Target, HypB: MKVVMAQKILQANEEIAEQNRKLLDRILTVNLISSPGAGKTTLLERTIASLKKDLAIGVIEGDISTTLDAERIAGQGVEVVQINTEGACHLDASLISKALQELDLSSLDLIFIENVGNLVCPAEFDLGEDYKVALLSVTEGSDKPAKYPLVFHEARAMVITKGDLLPYTDFDLKAVEEEIKAANPAAKFFVTSAKTGEGLEAWCLWLKEAMQRKRGLSAIG
Starting binder: HRTRAEERAKVARLRLRIQSLRSAVQEVQARGGKITQDDVDRVQAALDAFDAVYKEDADEVPESEAIREVRKEAEGSFEHFVFMLMKQ

In silico complex, binder last:
Amino acid sequence: MKVVMAQKILQANEEIAEQNRKLLDRILTVNLISSPGAGKTTLLERTIASLKKDLAIGVIEGDISTTLDAERIAGQGVEVVQINTEGACHLDASLISKALQELDLSSLDLIFIENVGNLVCPAEFDLGEDYKVALLSVTEGSDKPAKYPLVFHEARAMVITKGDLLPYTDFDLKAVEEEIKAANPAAKFFVTSAKTGEGLEAWCLWLKEAMQRKRGLSAIG
Amino acid sequence: HRTRAEERAKVARLRLRIQSLRSAVQEVQARGGKITQDDVDRVQAALDAFDAVYKEDADEVPESEAIREVRKEAEGSFEHFVFMLMKQ
Repeated sequence: MKVVMAQKILQANEEIAEQNRKLLDRILTVNLISSPGAGKTTLLERTIASLKKDLAIGVIEGDISTTLDAERIAGQGVEVVQINTEGACHLDASLISKALQELDLSSLDLIFIENVGNLVCPAEFDLGEDYKVALLSVTEGSDKPAKYPLVFHEARAMVITKGDLLPYTDFDLKAVEEEIKAANPAAKFFVTSAKTGEGLEAWCLWLKEAMQRKRGLSAIG
Repeated sequence: HRTRAEERAKVARLRLRIQSLRSAVQEVQARGGKITQDDVDRVQAALDAFDAVYKEDADEVPESEAIREVRKEAEGSFEHFVFMLMKQ
């Protein structure tokens, strides 16, 4: 009985995710996934500050721990919808569908989904997004891809955060990159520091190019 | 040919899902979460059954009823455990 309920939940999610995908046909949608404290909100804030001059951006926030993050992001003049997950370890396509009703989709180029801080459950749920992007901070250690291989195998890009701390840790950046690229050759790999600004330009450029590619494909089809 | 490749891909992804769940179970248990020993034992049994039947370096994927049954049981245990995690 419980197994049947879990199967129905995942199947229903896939159906709603496809509906979301159709609504998002011309909007690049990026799902940010990480452990708690990996710097997701800070990376997002710096990314929006760089991209908002050229792109109309919306944000769906799955973190309900404070309003400070949502207030900081909203203060940059972008649309923000906050989802109260009520203790869930993830967002699902139904929650995203409801959030999309609160956004002016006709005006947006790019949507970021800031998922709940978890490396396992978010990998199981298709939200209708274009890309999952996995964040890993230097302070979490090099062993996370081996421990949580699904999210890193399926992510389109990996962002190493807090890169300014590399000299002070035993984090093995080369080994992590080689492991990810071996399992997921198409993955993009970025090393960033929100503190120093290093790596952010390449990350933002990749997002702009991804948006242009999506609209080129949509304009052709 | 294509059927063998598709089945191998499904099995490979299942292995990644189970490994991620094993790590999540260990983390939840370490912080005192509500994961029962029965849940842990079921996931471990599914992994052991899978490893006993499937060899990653095999020239061909076994087509026996046994590997199909092991895969379905592992998927059922995984989906049950994902459901239990979602309730945490």

HypB is a bacterial protein that helps deliver nickel to hydrogenase enzymes, and the chain shown may be only one domain of it. The binder is a small protein of three helices. Everything below, structures and outcomes alike, is computed; nothing has been tested in an assay.

The site on the target combines several kinds of surface. Val3, Ala6, Leu10, Val120, Pro149 and Leu150 offer greasy patches, Phe125 and Tyr148 add aromatic rings, and charge comes from Lys2 and Lys147 on one side of the ledger and Glu124 and Glu154 on the other. Each step tests one or two swaps in the binder against the reference, the best design so far. The starting binder is the first reference.

## Step 1: His80 to Trp, Gln88 to Ile

Problem: Describe the change in predicted affinity resulting from His80 to Trp together with Gln88 to Ile.

Solution: Predicted affinity falls, so the starting binder stays the reference. Position 80 is in helix 3 and position 88 is the loop residue at the chain's end. Both swaps replace a polar side chain with a greasier one. Neither design is docked with any confidence, so there are no contacts to explain the drop.

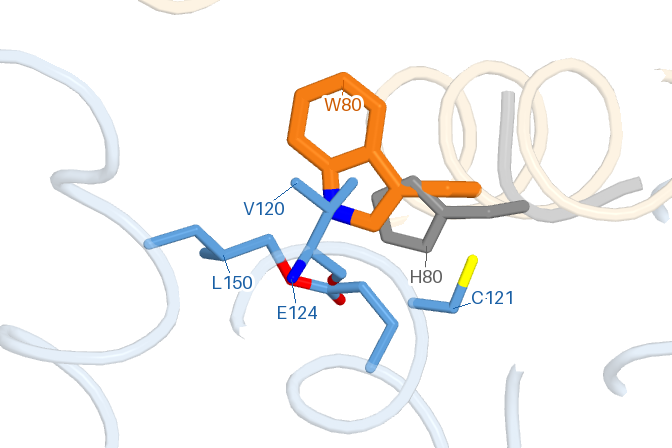
Close-up of His80 to Trp, with the old side chain gray, the new one orange and target residues Val120, Cys121, Glu124 and Leu150 blue. The close-ups each come from a single predicted structure, whose polar contacts are dashed; the text follows the consensus of the predictions, so the two can differ.

## Step 2: Ser20 to Glu, Ser23 to Asp

Problem: Would Ser20 to Glu plus Ser23 to Asp hurt how this binder sticks to the target?

Solution: Yes, it's predicted to hurt, and the reference is unchanged. Both residues sit in helix 1, where two small, neutral side chains become larger, negatively charged ones. The added charge may be unwelcome, but without a reliable pose before or after, that is only a guess.

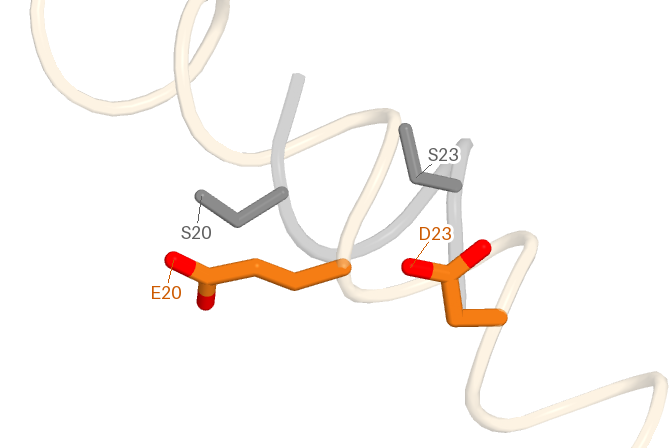
Close-up of Ser20 to Glu and Ser23 to Asp, with no target residue near enough to be drawn.

## Step 3: Arg13 to Gln, Glu79 to Gln

Problem: With Arg13 to Gln and Glu79 to Gln, is binding to the target tightened or loosened?

Solution: Loosened, by the prediction, and the starting binder remains the reference. Arg13 is in helix 1 and Glu79 in helix 3. Gln is polar but neutral, so one positive and one negative charge vanish together. The placement is uncertain in both designs, and the pair cannot be split to find which loss matters.

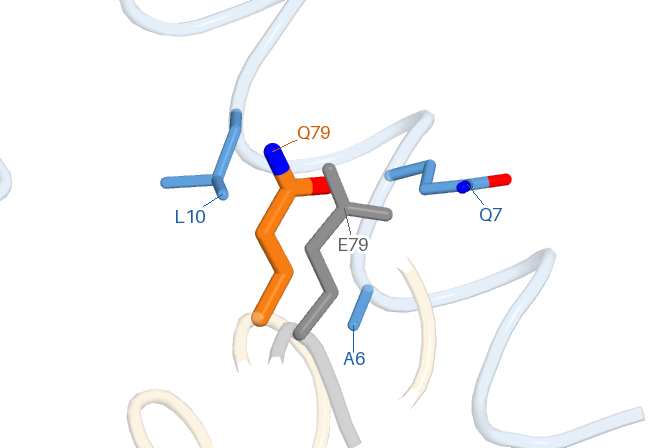
Close-up of Glu79 to Gln, with target residues Ala6, Gln7 and Leu10.

## Step 4: Glu27 to Leu, Arg42 to Phe

Problem: True or false: Glu27 to Leu with Arg42 to Phe strengthens predicted binding to the target.

Solution: False; predicted binding gets weaker, and the reference stands. Glu27 lies in helix 1, Arg42 in helix 2. Each swap trades a charged side chain for a greasy one. Such a trade pays only where the new side chain finds a greasy partner, and no dependable contacts show whether either does.

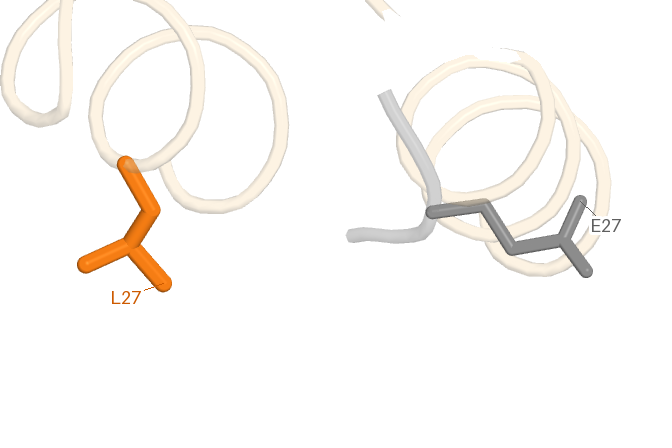
Close-up of Glu27 to Leu, with no target residue near enough to be drawn.

## Step 5: Glu27 to Leu, Leu85 to Gly

Problem: If you have time, could you check whether Glu27 to Leu with Leu85 to Gly gives the target a stronger predicted partner than the reference?

Solution: No, a weaker one is predicted, and the reference does not move. The helix 1 swap returns, now beside a change in helix 3 that strips Leu85 of its whole side chain. Gly also tends to loosen helices, which may contribute. Again the contacts are too uncertain to settle it.

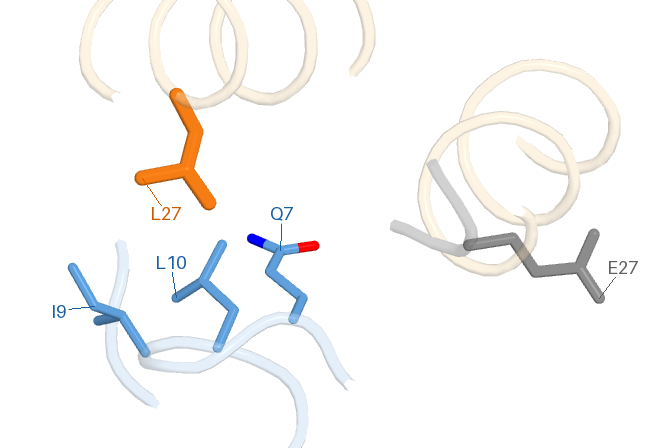
Close-up of Glu27 to Leu, with target residues Gln7, Ile9 and Leu10.

## Step 6: Arg13 to Leu, Met86 to His

Problem: Describe the change in predicted affinity resulting from Arg13 to Leu and Met86 to His.

Solution: Predicted affinity falls, and the starting binder is kept. In helix 1, Arg13 loses its positive charge, this time to a greasy side chain; in helix 3, flexible, greasy Met86 becomes a polar ring. Neither design has a trustworthy pose, so the share each swap bears is unknown.

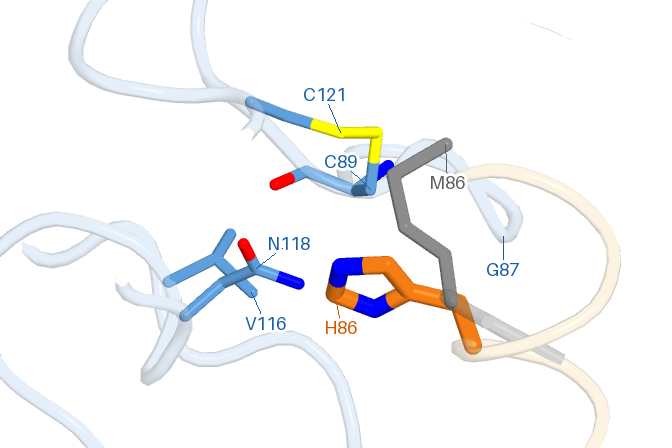
Close-up of Met86 to His, with target residues Gly87, Cys89, Val116, Asn118 and Cys121.

## Step 7: Leu16 to Thr, Glu27 to Met

Problem: Would Leu16 to Thr and Glu27 to Met hurt how this binder sticks to the target?

Solution: Yes, the prediction is that it would, so the reference holds. Both positions are in helix 1. Thr is smaller and more polar than Leu, while Met gives up the negative charge of Glu. Losing greasy surface at 16 could be costly, though no firm contacts back this up.

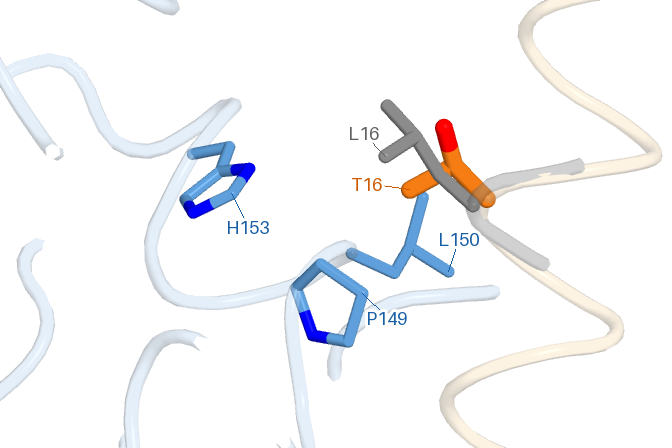
Close-up of Leu16 to Thr, with target residues Pro149, Leu150 and His153.

## Step 8: Arg17 to Glu, Leu21 to Met

Problem: With Arg17 to Glu and Leu21 to Met, is binding to the target tightened or loosened?

Solution: Loosened, as far as the prediction goes, and the reference is retained. Both residues are in helix 1. Leu21 to Met keeps a greasy side chain of similar size, whereas Arg17 to Glu reverses a charge. With acidic residues at the target site, that reversal is the likelier culprit, but the pose is too unsure to confirm it.

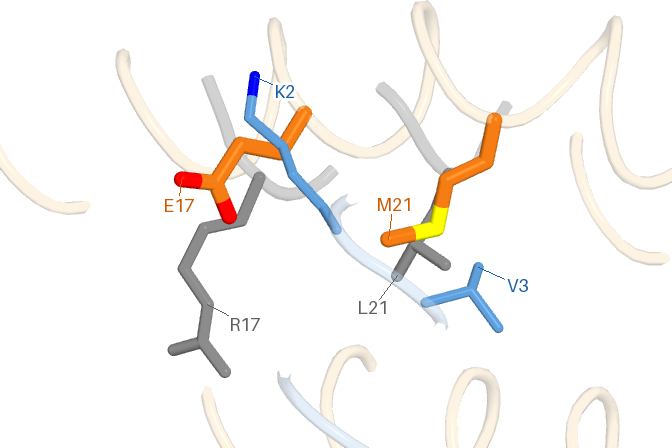
Close-up of Arg17 to Glu and Leu21 to Met, with target residues Lys2 and Val3.

## Step 9: Leu16 to Ala, Ser23 to Asp

Problem: True or false: Leu16 to Ala with Ser23 to Asp strengthens predicted binding to the target.

Solution: False; the predicted binding is weaker, and the reference stays put. In helix 1, Leu16 shrinks to Ala, which keeps the greasy character but little of the bulk, and Ser23 again takes on a negative charge. Either change could be to blame; the contacts are not resolved well enough to say.

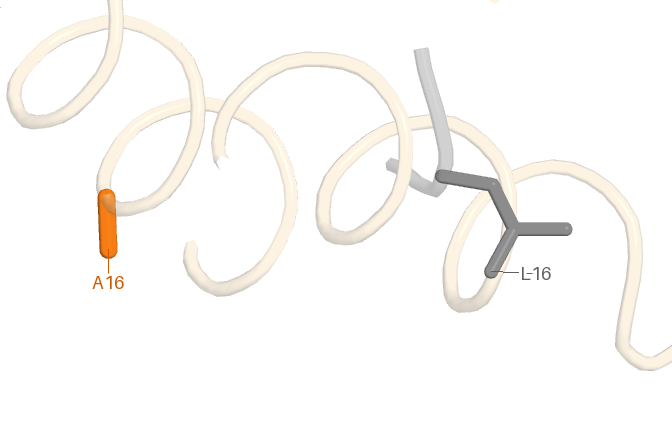
Close-up of Leu16 to Ala, with no target residue near enough to be drawn.

## Step 10: Glu79 to Ser, Phe83 to Arg

Problem: If you have time, could you check whether Glu79 to Ser with Phe83 to Arg gives the target a stronger predicted partner than the reference?

Solution: Yes, a stronger partner is predicted, and this design becomes the new reference. Both positions are in helix 3. Neither had a dependable contact before; now Ser79 lightly grazes the target's Ala6, while Arg83 has no lasting contact. A small side chain may sit more easily beside Ala6 than a long polar one, but so slight a touch cannot account for the gain, and the two swaps came together.

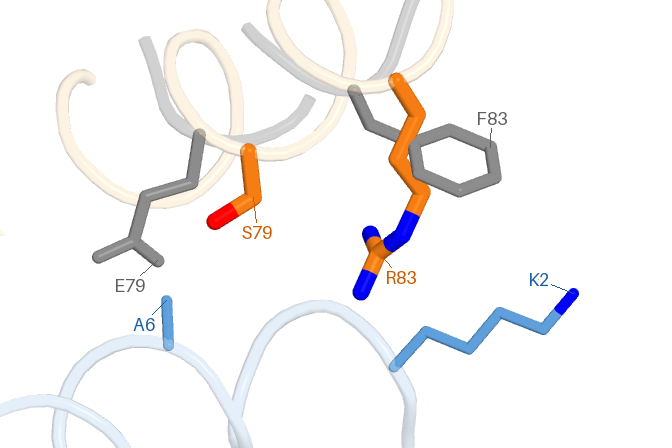
Close-up of Glu79 to Ser and Phe83 to Arg, with target residues Lys2 and Ala6.

## Step 11: Ser79 to Leu, Val82 to Phe

Problem: Describe the change in predicted affinity resulting from Ser79 to Leu and Val82 to Phe.

Solution: Predicted affinity rises, and the pair is carried forward as the reference. In helix 3, Ser79 only grazed Ala6; Leu79 lies against Val3, Ala6 and Gln7. Val82 rested on Cys121; Phe82 reaches Leu10, Cys121, Glu124 and Phe125. Nearby, Leu85 now meets Val120 and Cys121, and Met86 meets His90. The likely reason is that larger greasy side chains cover more of the target's greasy surface, though the credit is shared between them.

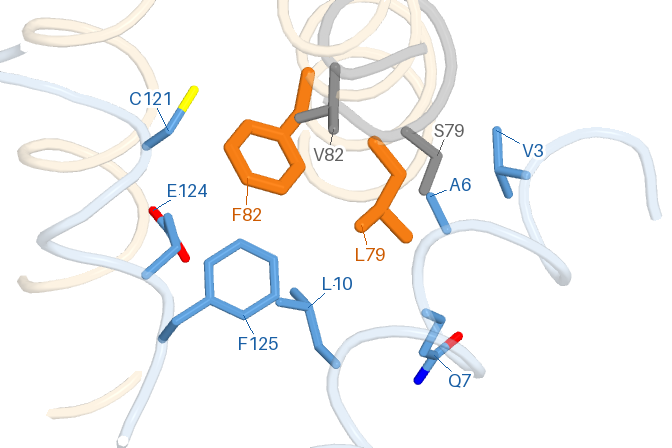
Close-up of Ser79 to Leu and Val82 to Phe, with target residues Val3, Ala6, Gln7, Leu10, Cys121, Glu124 and Phe125.

## Step 12: Glu27 to Leu, Leu85 to Lys

Problem: Would Glu27 to Leu and Leu85 to Lys hurt how this binder sticks to the target?

Solution: Yes, and badly, according to the prediction; the reference is unchanged. In the reference, Glu27 of helix 1 hydrogen-bonds to the target's Tyr148, and Leu85 of helix 3 rests on Val120 and Cys121. With the swaps, the confident pose is gone. Leu cannot replace the hydrogen bond, and a charged Lys probably suits that greasy spot poorly, but the test does not separate the two.

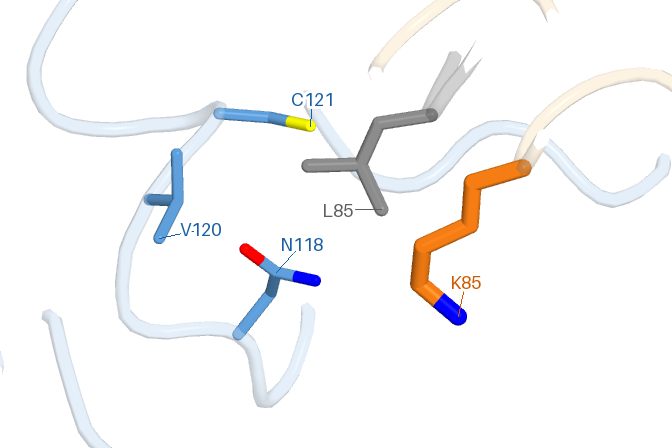
Close-up of Leu85 to Lys, with target residues Asn118, Val120 and Cys121.

## Step 13: Gly76 to Trp, Met86 to Tyr

Problem: With Gly76 to Trp and Met86 to Tyr, is binding to the target tightened or loosened?

Solution: Much loosened, by the prediction, so the reference survives. Both residues are in helix 3. Gly76 comes just within reach of the target's Val3, and Met86 nestles against Cys89, His90 and Phe125. After the swaps no reliable placement remains. Bulk is a plausible cause, since Trp is far larger than Gly, but Met86 to Tyr may matter as much.

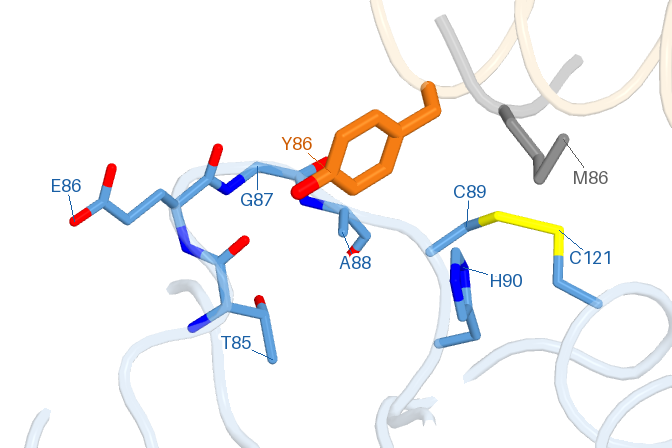
Close-up of Met86 to Tyr, with target residues Thr85, Glu86, Gly87, Ala88, Cys89, His90 and Cys121.

## Step 14: Arg17 to Leu, Ala24 to Lys

Problem: True or false: Arg17 to Leu with Ala24 to Lys strengthens predicted binding to the target.

Solution: False; predicted binding is far weaker, and the reference stays. In helix 1, Arg17 forms a salt bridge with the target's Glu124 and also touches Leu150; Leu17 keeps only Leu150. Ala24 sits on Val120, whereas Lys24 lies along Tyr148. The pose shifts: the binder's Arg13 picks up a salt bridge with Glu124 and a hydrogen bond to the backbone of Ala123, and Ser20 meets Val120, but Leu79 leaves Val3 and Gln7, and Phe82 leaves Glu124. The new polar contacts apparently do not repay the disruption.

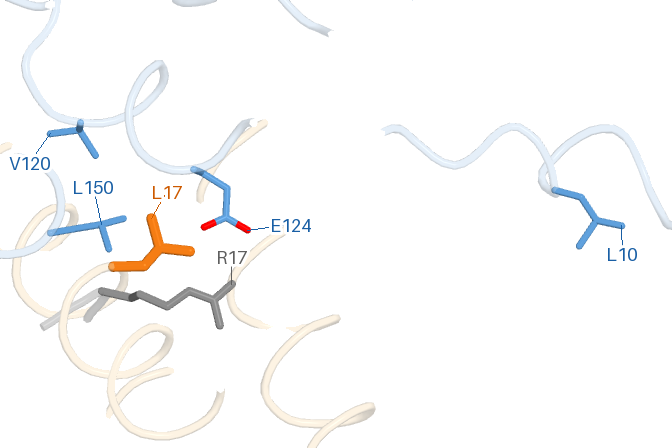
Close-up of Arg17 to Leu, with target residues Leu10, Val120, Glu124 and Leu150.

## Step 15: Gln19 to Met, Ser20 to Leu

Problem: If you have time, could you check whether Gln19 to Met with Ser20 to Leu gives the target a stronger predicted partner than the reference?

Solution: No, a far weaker one is predicted, and the reference is kept. In helix 1, Gln19 hydrogen-bonds to the backbone of the target's Ala146 and lies on Pro149; Ser20 hydrogen-bonds to the backbone of Leu150 and touches Tyr148. The swapped design has no pose to trust. Both replacements are greasy and poorly suited to restoring those hydrogen bonds, which probably explains much of the loss.

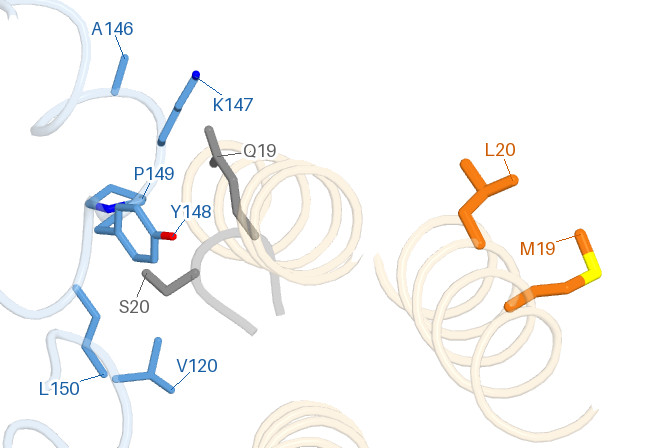
Close-up of Gln19 to Met and Ser20 to Leu, with target residues Val120, Ala146, Lys147, Tyr148, Pro149 and Leu150.

## Step 16: Ser20 to Tyr, Phe78 to Lys

Problem: Describe the change in predicted affinity resulting from Ser20 to Tyr and Phe78 to Lys.

Solution: Predicted affinity falls sharply, leaving the reference in place. Ser20, in helix 1, has the contacts just described, and Phe78, in helix 3, lies against the target's Glu124. The confident pose disappears with the swaps. Tyr keeps a hydroxyl but is much bulkier than Ser, so size may be the trouble there. Lys opposite Glu124 looks sensible on charge alone, yet it does not rescue the pair.

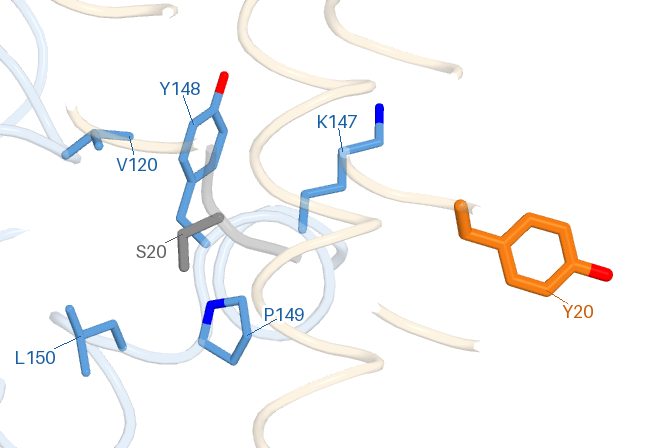
Close-up of Ser20 to Tyr, with target residues Val120, Lys147, Tyr148, Pro149 and Leu150.

## Step 17: Ile18 to Leu, Ile67 to Ala

Problem: Would Ile18 to Leu and Ile67 to Ala hurt how this binder sticks to the target?

Solution: No, it should help, and by a large margin in the prediction; this design becomes the reference. Ile18 is in helix 1 and Ile67 in helix 3, and neither position has a lasting target contact before or after. Elsewhere, Gln19 even loses its hydrogen bond to the backbone of Ala146, and Leu85 its contact with Cys121. The contacts therefore do not explain the gain. An effect on the binder's own folding or helix packing is possible, but unproven.

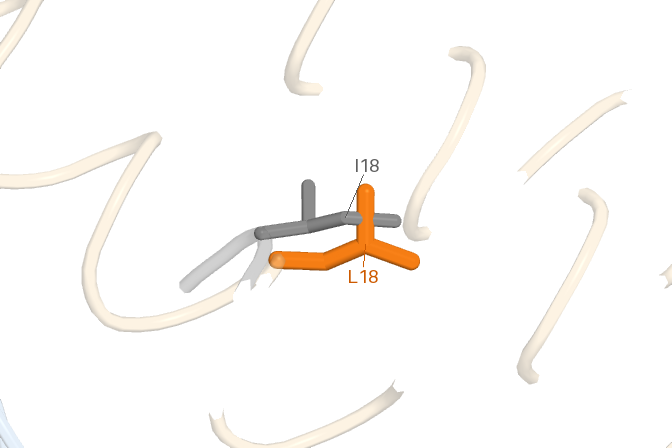
Close-up of Ile18 to Leu, with no target residue near enough to be drawn.

## The design that results

The last reference is the best design overall, predicted to bind far better than the starting binder. It differs from the start by Ile18 to Leu, Ile67 to Ala, Glu79 to Leu, Val82 to Phe and Phe83 to Arg.

Final binder: HRTRAEERAKVARLRLRLQSLRSAVQEVQARGGKITQDDVDRVQAALDAFDAVYKEDADEVPESEAAREVRKEAEGSFLHFFRMLMKQ

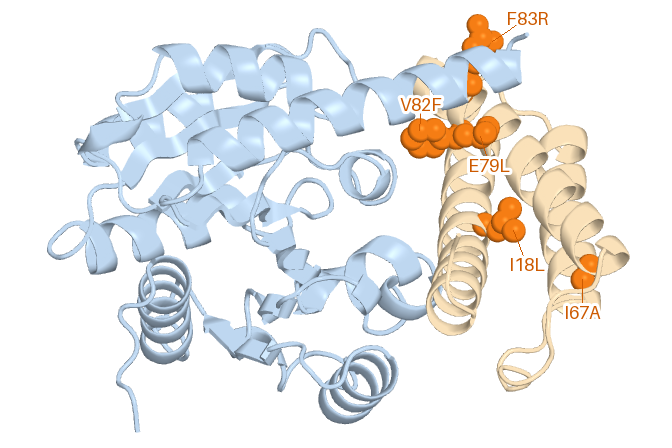
The whole final complex, with the target pale blue, the binder pale orange and the side chains that differ from the start shown as orange spheres.

## What this target wants

The predictions favor a binder that presents two helices with different jobs. Helix 1 supplies most of the polar contacts. Arg13 and Arg17 pair with the target's Glu154 and Glu124, so positive charge looks right there; every neutral or negative replacement tried did worse, though always beside another swap. Ser20 and Ser23 hydrogen-bond to the backbones of Leu150 and Lys147, and the predictions favor keeping them small and uncharged. Glu27 suits Tyr148, and greasy replacements fared poorly each time. Between these, Leu16 covers Pro149 and Leu150, Gln19 rests on Pro149, and Ala24 fits against Val120.

Helix 3 supplies mostly greasy cover. Leu79 serves Val3, Ala6 and Gln7; Phe82 serves Cys121, Glu124 and Phe125; Leu85 serves Val120; Met86 serves His90 and Phe125. Phe78 lies against Glu124, and Arg83 settles along Lys2 and Ala6 in the final model.

The predictions advise against negative charge at 17, 20 and 23, trimming Leu16, placing Lys or Gly at 85, and adding bulk at 20 or perhaps 76. Since swaps came in pairs, these cautions are leads rather than proofs. The large gain at 18 and 67 adds one more lesson: positions away from the interface can matter too, even when the contacts cannot say why.